Student: The target is a DoxX family protein from Actinomycetes: MSSHTAFPTDKISIAGTGLAIVGASHFVAPQAFAPITSPLFPDNTRAWTLRNGGAETAIGMALTDRRTRPIGWFGLAAYLGFLGFRALQAQR

The starting antibody Fv, numbered sequentially along each chain, is: VH: QVQLQESGPGLVEPSGTLSLTCAVSGGSISRGAPWTWVRQTPGTGLEWIGEIRYTGKTNYNPSLKSRVTISVDKSKNQFSLKLSSVIAADTAAYYCARFPNSTQSFDYWGQGTLVTVSS VL: DIQMTQSPSSLSASVGDRVSITCRASQNIYTFFNWYQQKPGKAPKLLINAASTLQSGVPSRVSGSGSGTDFTLTISSLQSEDFATYYCQQVGDTPFTFGQGTKVEIK

Folding the sequences together gives this model.
Amino acid sequence: MSSHTAFPTDKISIAGTGLAIVGASHFVAPQAFAPITSPLFPDNTRAWTLRNGGAETAIGMALTDRRTRPIGWFGLAAYLGFLGFRALQAQR
Amino acid sequence: QVQLQESGPGLVEPSGTLSLTCAVSGGSISRGAPWTWVRQTPGTGLEWIGEIRYTGKTNYNPSLKSRVTISVDKSKNQFSLKLSSVIAADTAAYYCARFPNSTQSFDYWGQGTLVTVSS
Amino acid sequence: DIQMTQSPSSLSASVGDRVSITCRASQNIYTFFNWYQQKPGKAPKLLINAASTLQSGVPSRVSGSGSGTDFTLTISSLQSEDFATYYCQQVGDTPFTFGQGTKVEIK
């Protein structure tokens, strides 16, 4: 429940929480992420599913807290860049 | 329904090259599923040989990597297996199969073809 | 490579029996695990993916359970069409590997 007043929610904190939930979901239902993971990571798909889940969880948590948010943004940019690089390699 | 059918010589001489083709019908070789070769012997059971994606990218079982080549011909909707320097232990039933990314399982298999390595 | 140890190697059973087949992975594979059925002269047929998800057309008497390293296929009331060889498979890491099979025979 909100405190004494209903404040507008922090949109970045909501997005960070969502990403952390998606990340943690990799450890519960890894097969649901197989369509995304296998094309970019055909070798060691299990390990990369878990690594990506861990990274997304950590990044999402970092984005949720304003104190750690700069680290979260840097982590997100690095993660997306890495995935983009893997996607370019998969097309070659 | 997607159907796969293996073809190729059933007898190969030792040190020769095993060459098989898998024809795909009822669907196309496209993104979303690697296409795979698996073999089976009574002694070693089912063994994953390797896979190829529609882009031509391959991934091979390390135990066979030095001798195996998988290729794809999208215009013929076929993919193929070549295994060089064959020995008696390569005698097996060879299957082609589809491995959808969404299920991470072999949902469609060919009927299989026996290849015997014998002089 | 991830080794899959399947047991028993064979079993004899009668129609109506409950049978269970187990498979153990040499390392944690979460639910990256499938079951196949194979009848003589035919290719393997997928029964279960993701350890427990039944494929379309597979009767409800067939079920799968487990995660991590220990997996079980159960047929609650064996029918004449269930006499076959069953294989487990891991798909978390290449090379994908299979168990050696369990032959289910008529007693």

Tutor: All structures and effects on binding here are computed, not measured.

Student: The first trial combines heavy P34W with light F32W and V91I. What happens?

Tutor: Of these, only light Phe32 has steady contacts, with target Pro30 and Arg46. Predicted affinity increases greatly, making this the reference, the design later trials build on. The pose shifts: heavy Trp34 hydrogen-bonds to the target's Pro42 backbone and lies against Asp43, light Trp32 adds target Gln31 and Thr49, and the light Ile91 backbone bonds to target Arg46. The larger side chains probably share the credit by covering more surface.

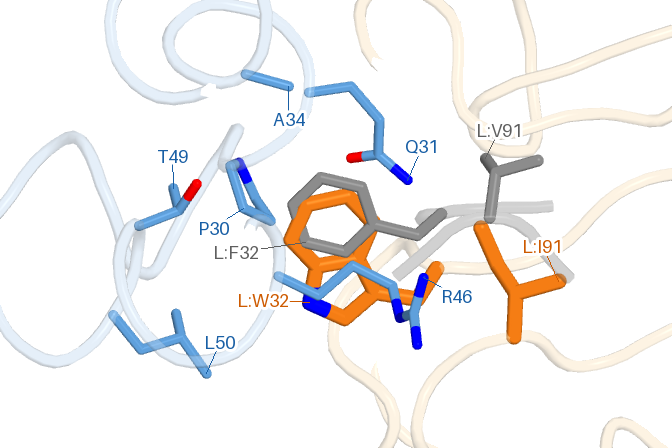
Light F32W and V91I (old gray, new orange) near target Pro30, Gln31, Arg46 and Thr49 (blue). Only one of the repeated predictions is pictured each time, with dashes for its possible hydrogen bonds; the text goes by what most predictions agree on, which may be fewer bonds.

Student: What about heavy R53L and K57Y with light F96E?

Tutor: Heavy Arg53 forms a salt bridge with target Asp43, which heavy Lys57 also touches, while light Phe96 meets target Arg46. The calculation strongly disfavors the trial and yields no reliable pose. Removing two positive charges beside an aspartate may contribute.

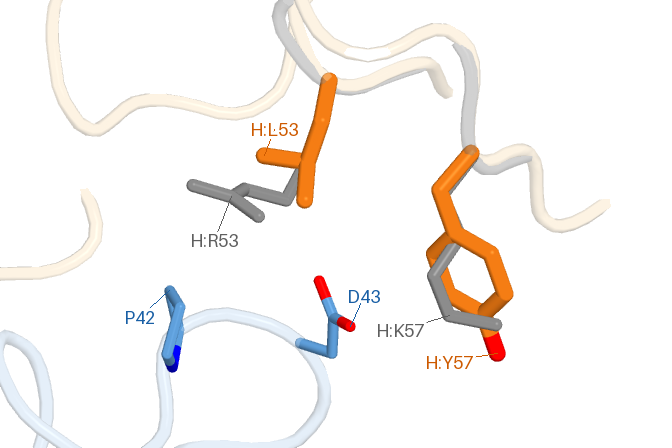
Heavy R53L and K57Y, overlaid on the reference pose, near target Pro42 and Asp43.

Student: And heavy S102T with light Y30F and T31L?

Tutor: Heavy Ser102 touches target Pro35, light Tyr30 covers target Phe27, Pro30 and Leu50, and light Thr31 grazes the surface nearby. Predicted affinity decreases sharply. Heavy Thr102 keeps its contact and light Leu31 remains peripheral, but light Phe30 loses target Pro30, and heavy Asn101 loses a hydrogen bond. These modest differences hardly explain so large a drop.

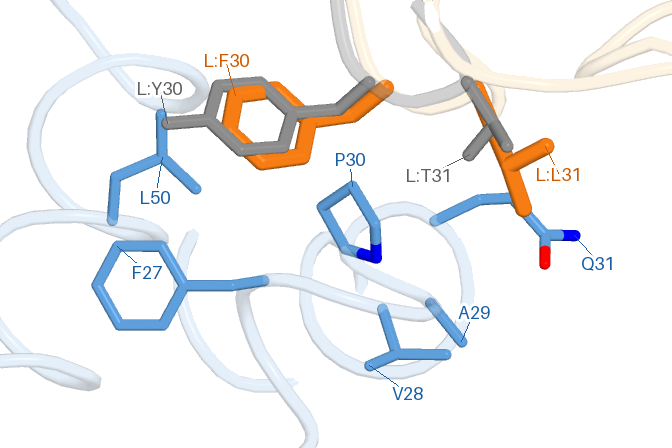
Light Y30F and T31L beside target Phe27, Pro30 and Leu50.

Student: Light Phe33 and Thr94 only brush target Gln31 and Arg46, respectively. How do F33Y and T94D fare?

Tutor: They are predicted to be deleterious. Light Asp94 gains a salt bridge to target Arg46, but light Tyr33 has no stable contact and heavy Asn101 leaves target Ser38. The new ion pair may not repay the cost of shedding water.

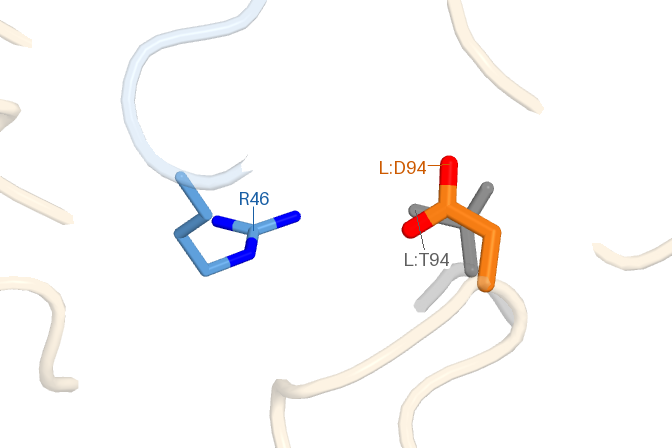
Light T94D beside target Arg46.

Student: Next come heavy R53W and Q104H.

Tutor: Heavy Arg53 pairs with target Asp43, and heavy Gln104 hydrogen-bonds to target Arg46. Predicted affinity falls steeply, with no dependable pose. Rigid rings may be poor substitutes for these flexible polar side chains.

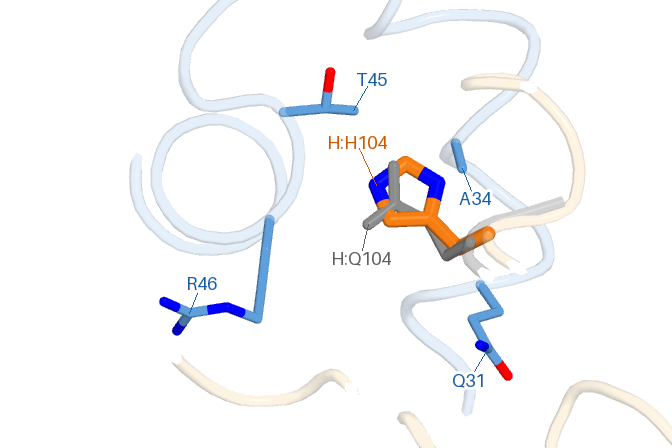
Heavy Q104H near target Ala34 and Arg46.

Student: Suppose heavy Q104E accompanies light G92K?

Tutor: Both old residues meet target Arg46, the glycine only faintly. The calculation favors this pair, which becomes the reference. Heavy Glu104 forms a salt bridge with target Arg46 and rests against Ala34, while the light Lys92 backbone bonds to that arginine. Matching its charge plausibly outweighs two lost hydrogen bonds to target Pro42.

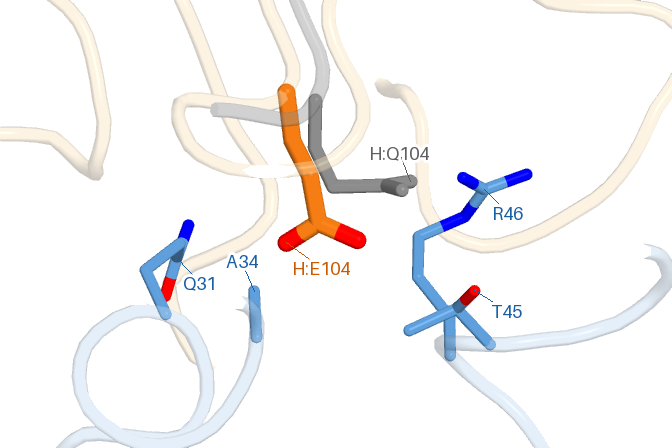
Heavy Q104E near target Ala34 and Arg46.

Student: What do heavy S102A and light T31I do?

Tutor: Heavy Ser102 now only skims the target, whereas light Thr31 hydrogen-bonds to target Gln31 through both backbone and side chain. The trial is predicted to be strongly deleterious. No trustworthy pose emerges, but isoleucine's lack of a hydroxyl is a possible cause.

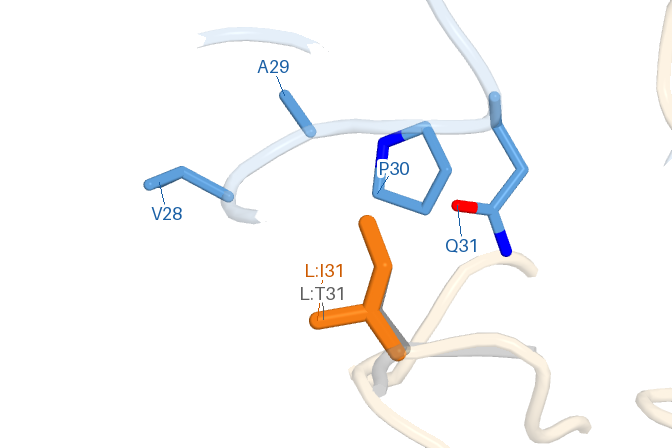
Light T31I, overlaid on the reference pose, near target Pro30 and Gln31.

Student: Heavy S30D and P100D replace residues with no steady target contact. Do they matter?

Tutor: Predicted affinity increases, and both join the reference. Neither aspartate makes a lasting contact, so the effect may be indirect, through loop shape or charge. Heavy Trp34 regains its bond to target Pro42, and heavy Lys57 replaces heavy Arg53 in the salt bridge with target Asp43.

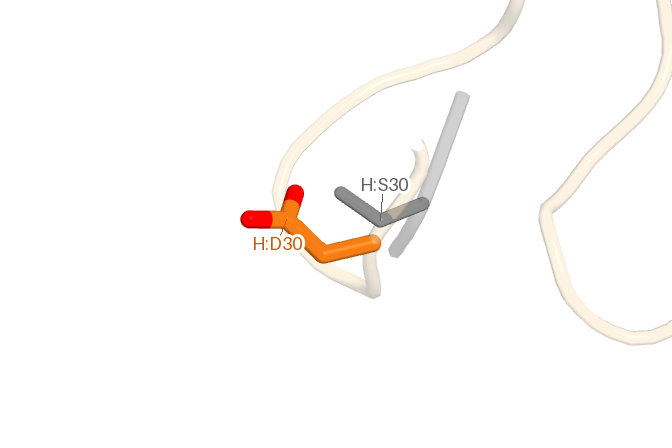
Heavy S30D, with no target residue close enough to draw.

Student: How about light T31S and W32Y?

Tutor: Light Thr31 bonds to target Gln31, and light Trp32 spans target Pro30, Gln31, Arg46, Thr49 and Leu50. The calculation disfavors the pair. Serine loses both hydrogen bonds, and tyrosine misses target Thr49 and Leu50. Threonine's methyl may orient its hydroxyl, and the smaller ring probably lacks reach.

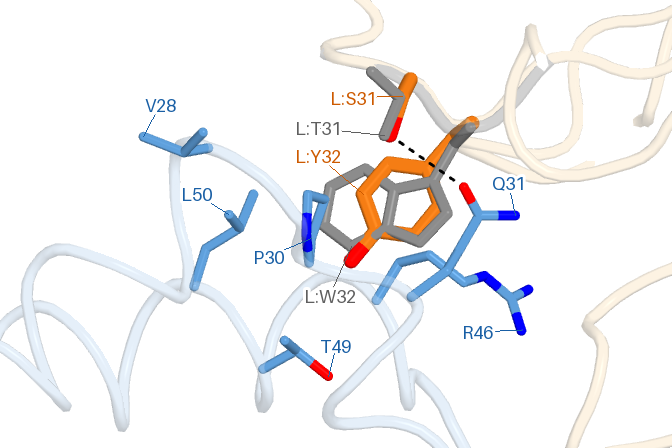
Light W32Y and T31S near target Gln31, Arg46, Thr49 and Leu50.

Student: What if heavy E104Q restores glutamine, alongside light I91Y?

Tutor: Both positions hold target Arg46, by a salt bridge and a backbone hydrogen bond respectively. Predicted affinity decreases. Light Tyr91 preserves the backbone bond, but heavy Gln104 offers only a neutral hydrogen bond. That again suggests the charge helps, though no trial isolates it.

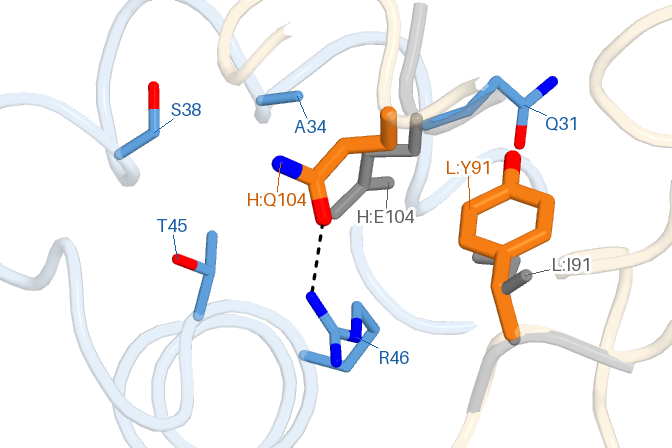
Heavy E104Q and light I91Y near target Ala34, Ser38 and Arg46.

Student: And heavy T103I with light W32D?

Tutor: Heavy Thr103 has no stable contact, while light Trp32 covers the patch around target Pro30 and Arg46. This trial is strongly disfavored by the calculation. Light Asp32 forms a salt bridge with target Arg46 and the heavy Ile103 backbone bonds to target Gln31, but the pose shifts and heavy Trp34 loses its contacts. Charge apparently cannot replace the broad ring.

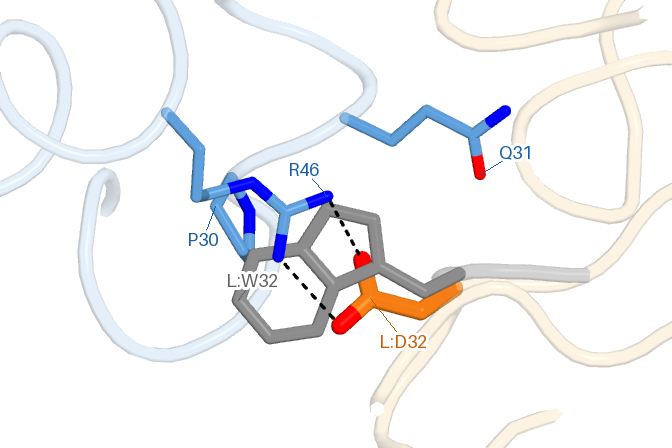
Light W32D near target Pro30, Gln31 and Arg46, with the reference overlaid on the new pose.

Student: What follows from heavy T103P and light I91N?

Tutor: Of the two, only light Ile91 engages the target, through its backbone. The changes are predicted to be deleterious. Light Asn91 keeps that bond to target Arg46 and heavy Pro103 grazes target Gln31, but heavy Trp34 lets go of target Pro42. Altered loop geometry may be responsible.

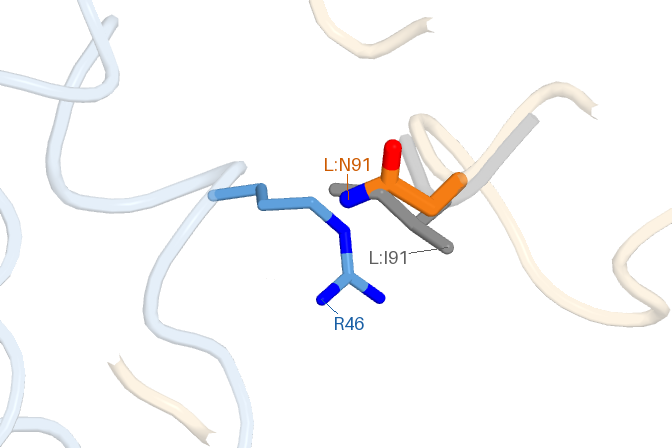
Light I91N beside target Arg46.

Student: Light T31V, W32L and I91P all replace residues contacting target Gln31 or Arg46. The result?

Tutor: A large decrease in predicted affinity, without a credible pose. Valine lacks the hydroxyl, leucine is smaller than tryptophan, and proline constrains the backbone, so any could contribute.

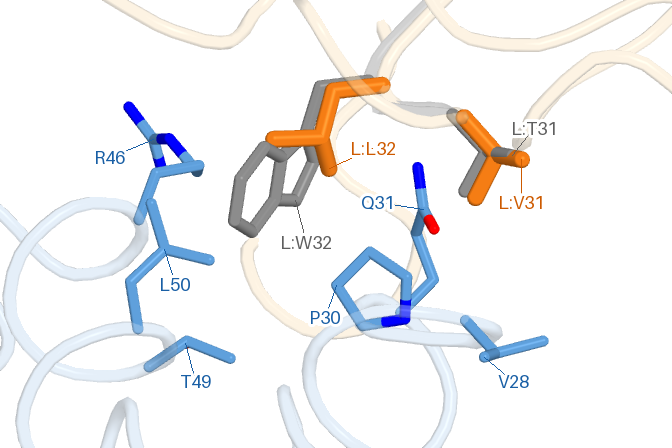
Light W32L and T31V, overlaid on the reference pose, near target Pro30, Gln31 and Arg46.

Student: How do light Y30W and W32M compare?

Tutor: Light Tyr30 lies against target Phe27 and Leu50, adjoining the patch under light Trp32. The calculation disfavors these changes. Light Trp30 keeps the same partners, while light Met32 misses target Thr49. Despite added contacts elsewhere, a flexible chain may fit this patch less well than a flat ring.

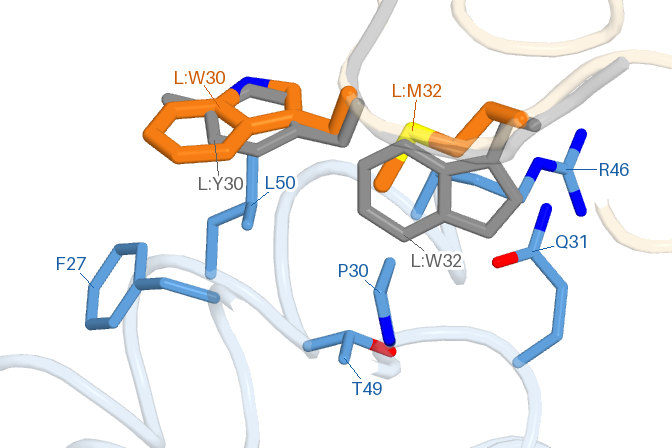
Light W32M and Y30W near target Phe27, Pro30, Thr49 and Leu50.

Student: What about heavy N101F with light T31P and I91Y?

Tutor: The old residues contact target Ser38, Gln31 and Arg46, respectively. Predicted affinity decreases. Heavy Phe101 adds target Pro42 and light Tyr91 keeps its backbone bond, but light Pro31 loses both bonds to target Gln31, and light Tyr30 loses its packing. Proline may be distorting that loop.

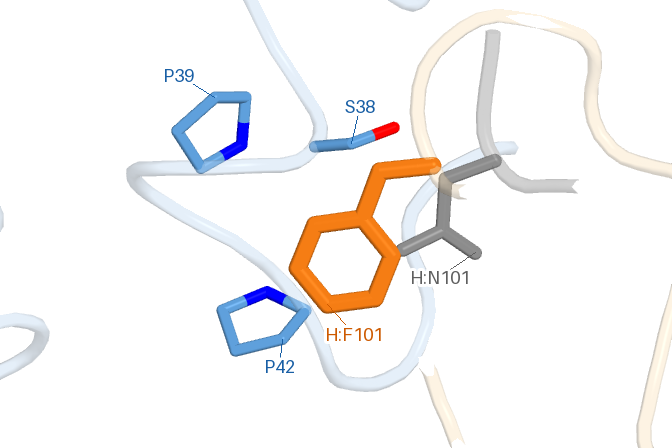
Heavy N101F near target Ser38, Pro39 and Pro42.

Student: And heavy W34V with heavy F99Q?

Tutor: Heavy Trp34 holds target Pro42 and Asp43, and heavy Phe99 rests against target Arg46. The pair is predicted to be deleterious. Valine makes no steady contact and glutamine only brushes the arginine, suggesting that aromatic bulk matters at one or both sites.

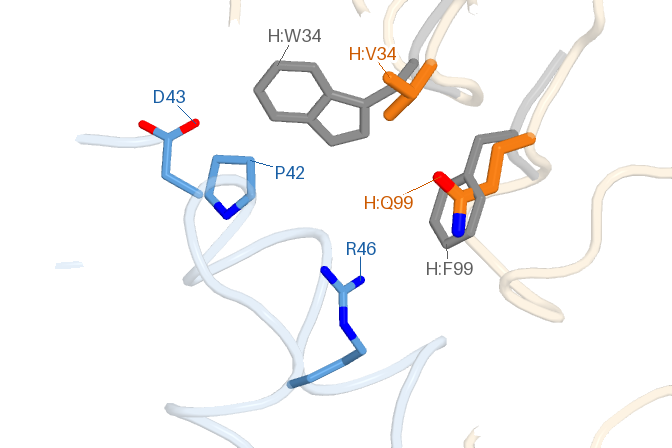
Heavy W34V and F99Q near target Pro42, Asp43 and Arg46.

Student: Which design is best overall?

Tutor: The reference carrying heavy S30D, P34W, P100D and Q104E with light F32W, V91I and G92K. Its interface is confidently modelled, and its predicted affinity is far above the starting design's: VH: QVQLQESGPGLVEPSGTLSLTCAVSGGSIDRGAWWTWVRQTPGTGLEWIGEIRYTGKTNYNPSLKSRVTISVDKSKNQFSLKLSSVIAADTAAYYCARFDNSTESFDYWGQGTLVTVSS VL: DIQMTQSPSSLSASVGDRVSITCRASQNIYTWFNWYQQKPGKAPKLLINAASTLQSGVPSRVSGSGSGTDFTLTISSLQSEDFATYYCQQIKDTPFTFGQGTKVEIK

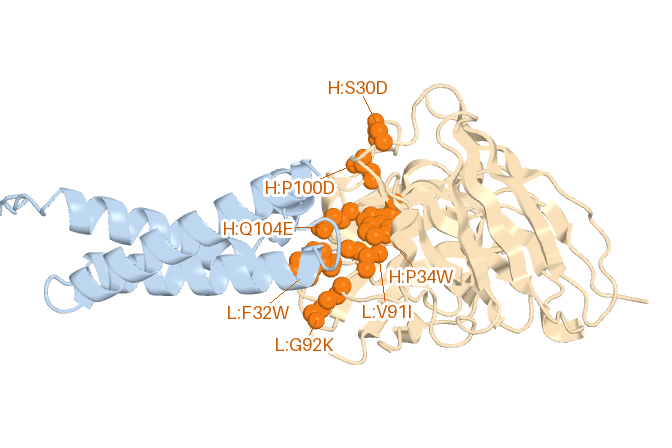
The final complex, target pale blue and binder pale orange, with changed side chains as orange spheres.

Student: So what does this target want from a binder?

Tutor: The predictions favor surrounding target Arg46 with a carboxylate at heavy 104, phenylalanines at heavy 99 and light 96, and the backbone of light Ile91. On the neighboring helical surface, they favor tryptophan at light 32 for breadth, threonine at light 31 to bond with target Gln31, and tyrosine at light 30 over target Phe27 and Leu50. For the target's Pro42 and Asp43 loop, they favor heavy Trp34, supported by positive heavy Arg53 and Lys57 and polar heavy Asn59.

They disfavor shrinking either tryptophan, replacing light Thr31, or removing the positive charges near target Asp43. Aspartates at light 32 and 94 appear in disfavored designs despite pairing with target Arg46, so a salt bridge seems to need the right position. Because the changes come in groups, each single-residue preference remains an inference.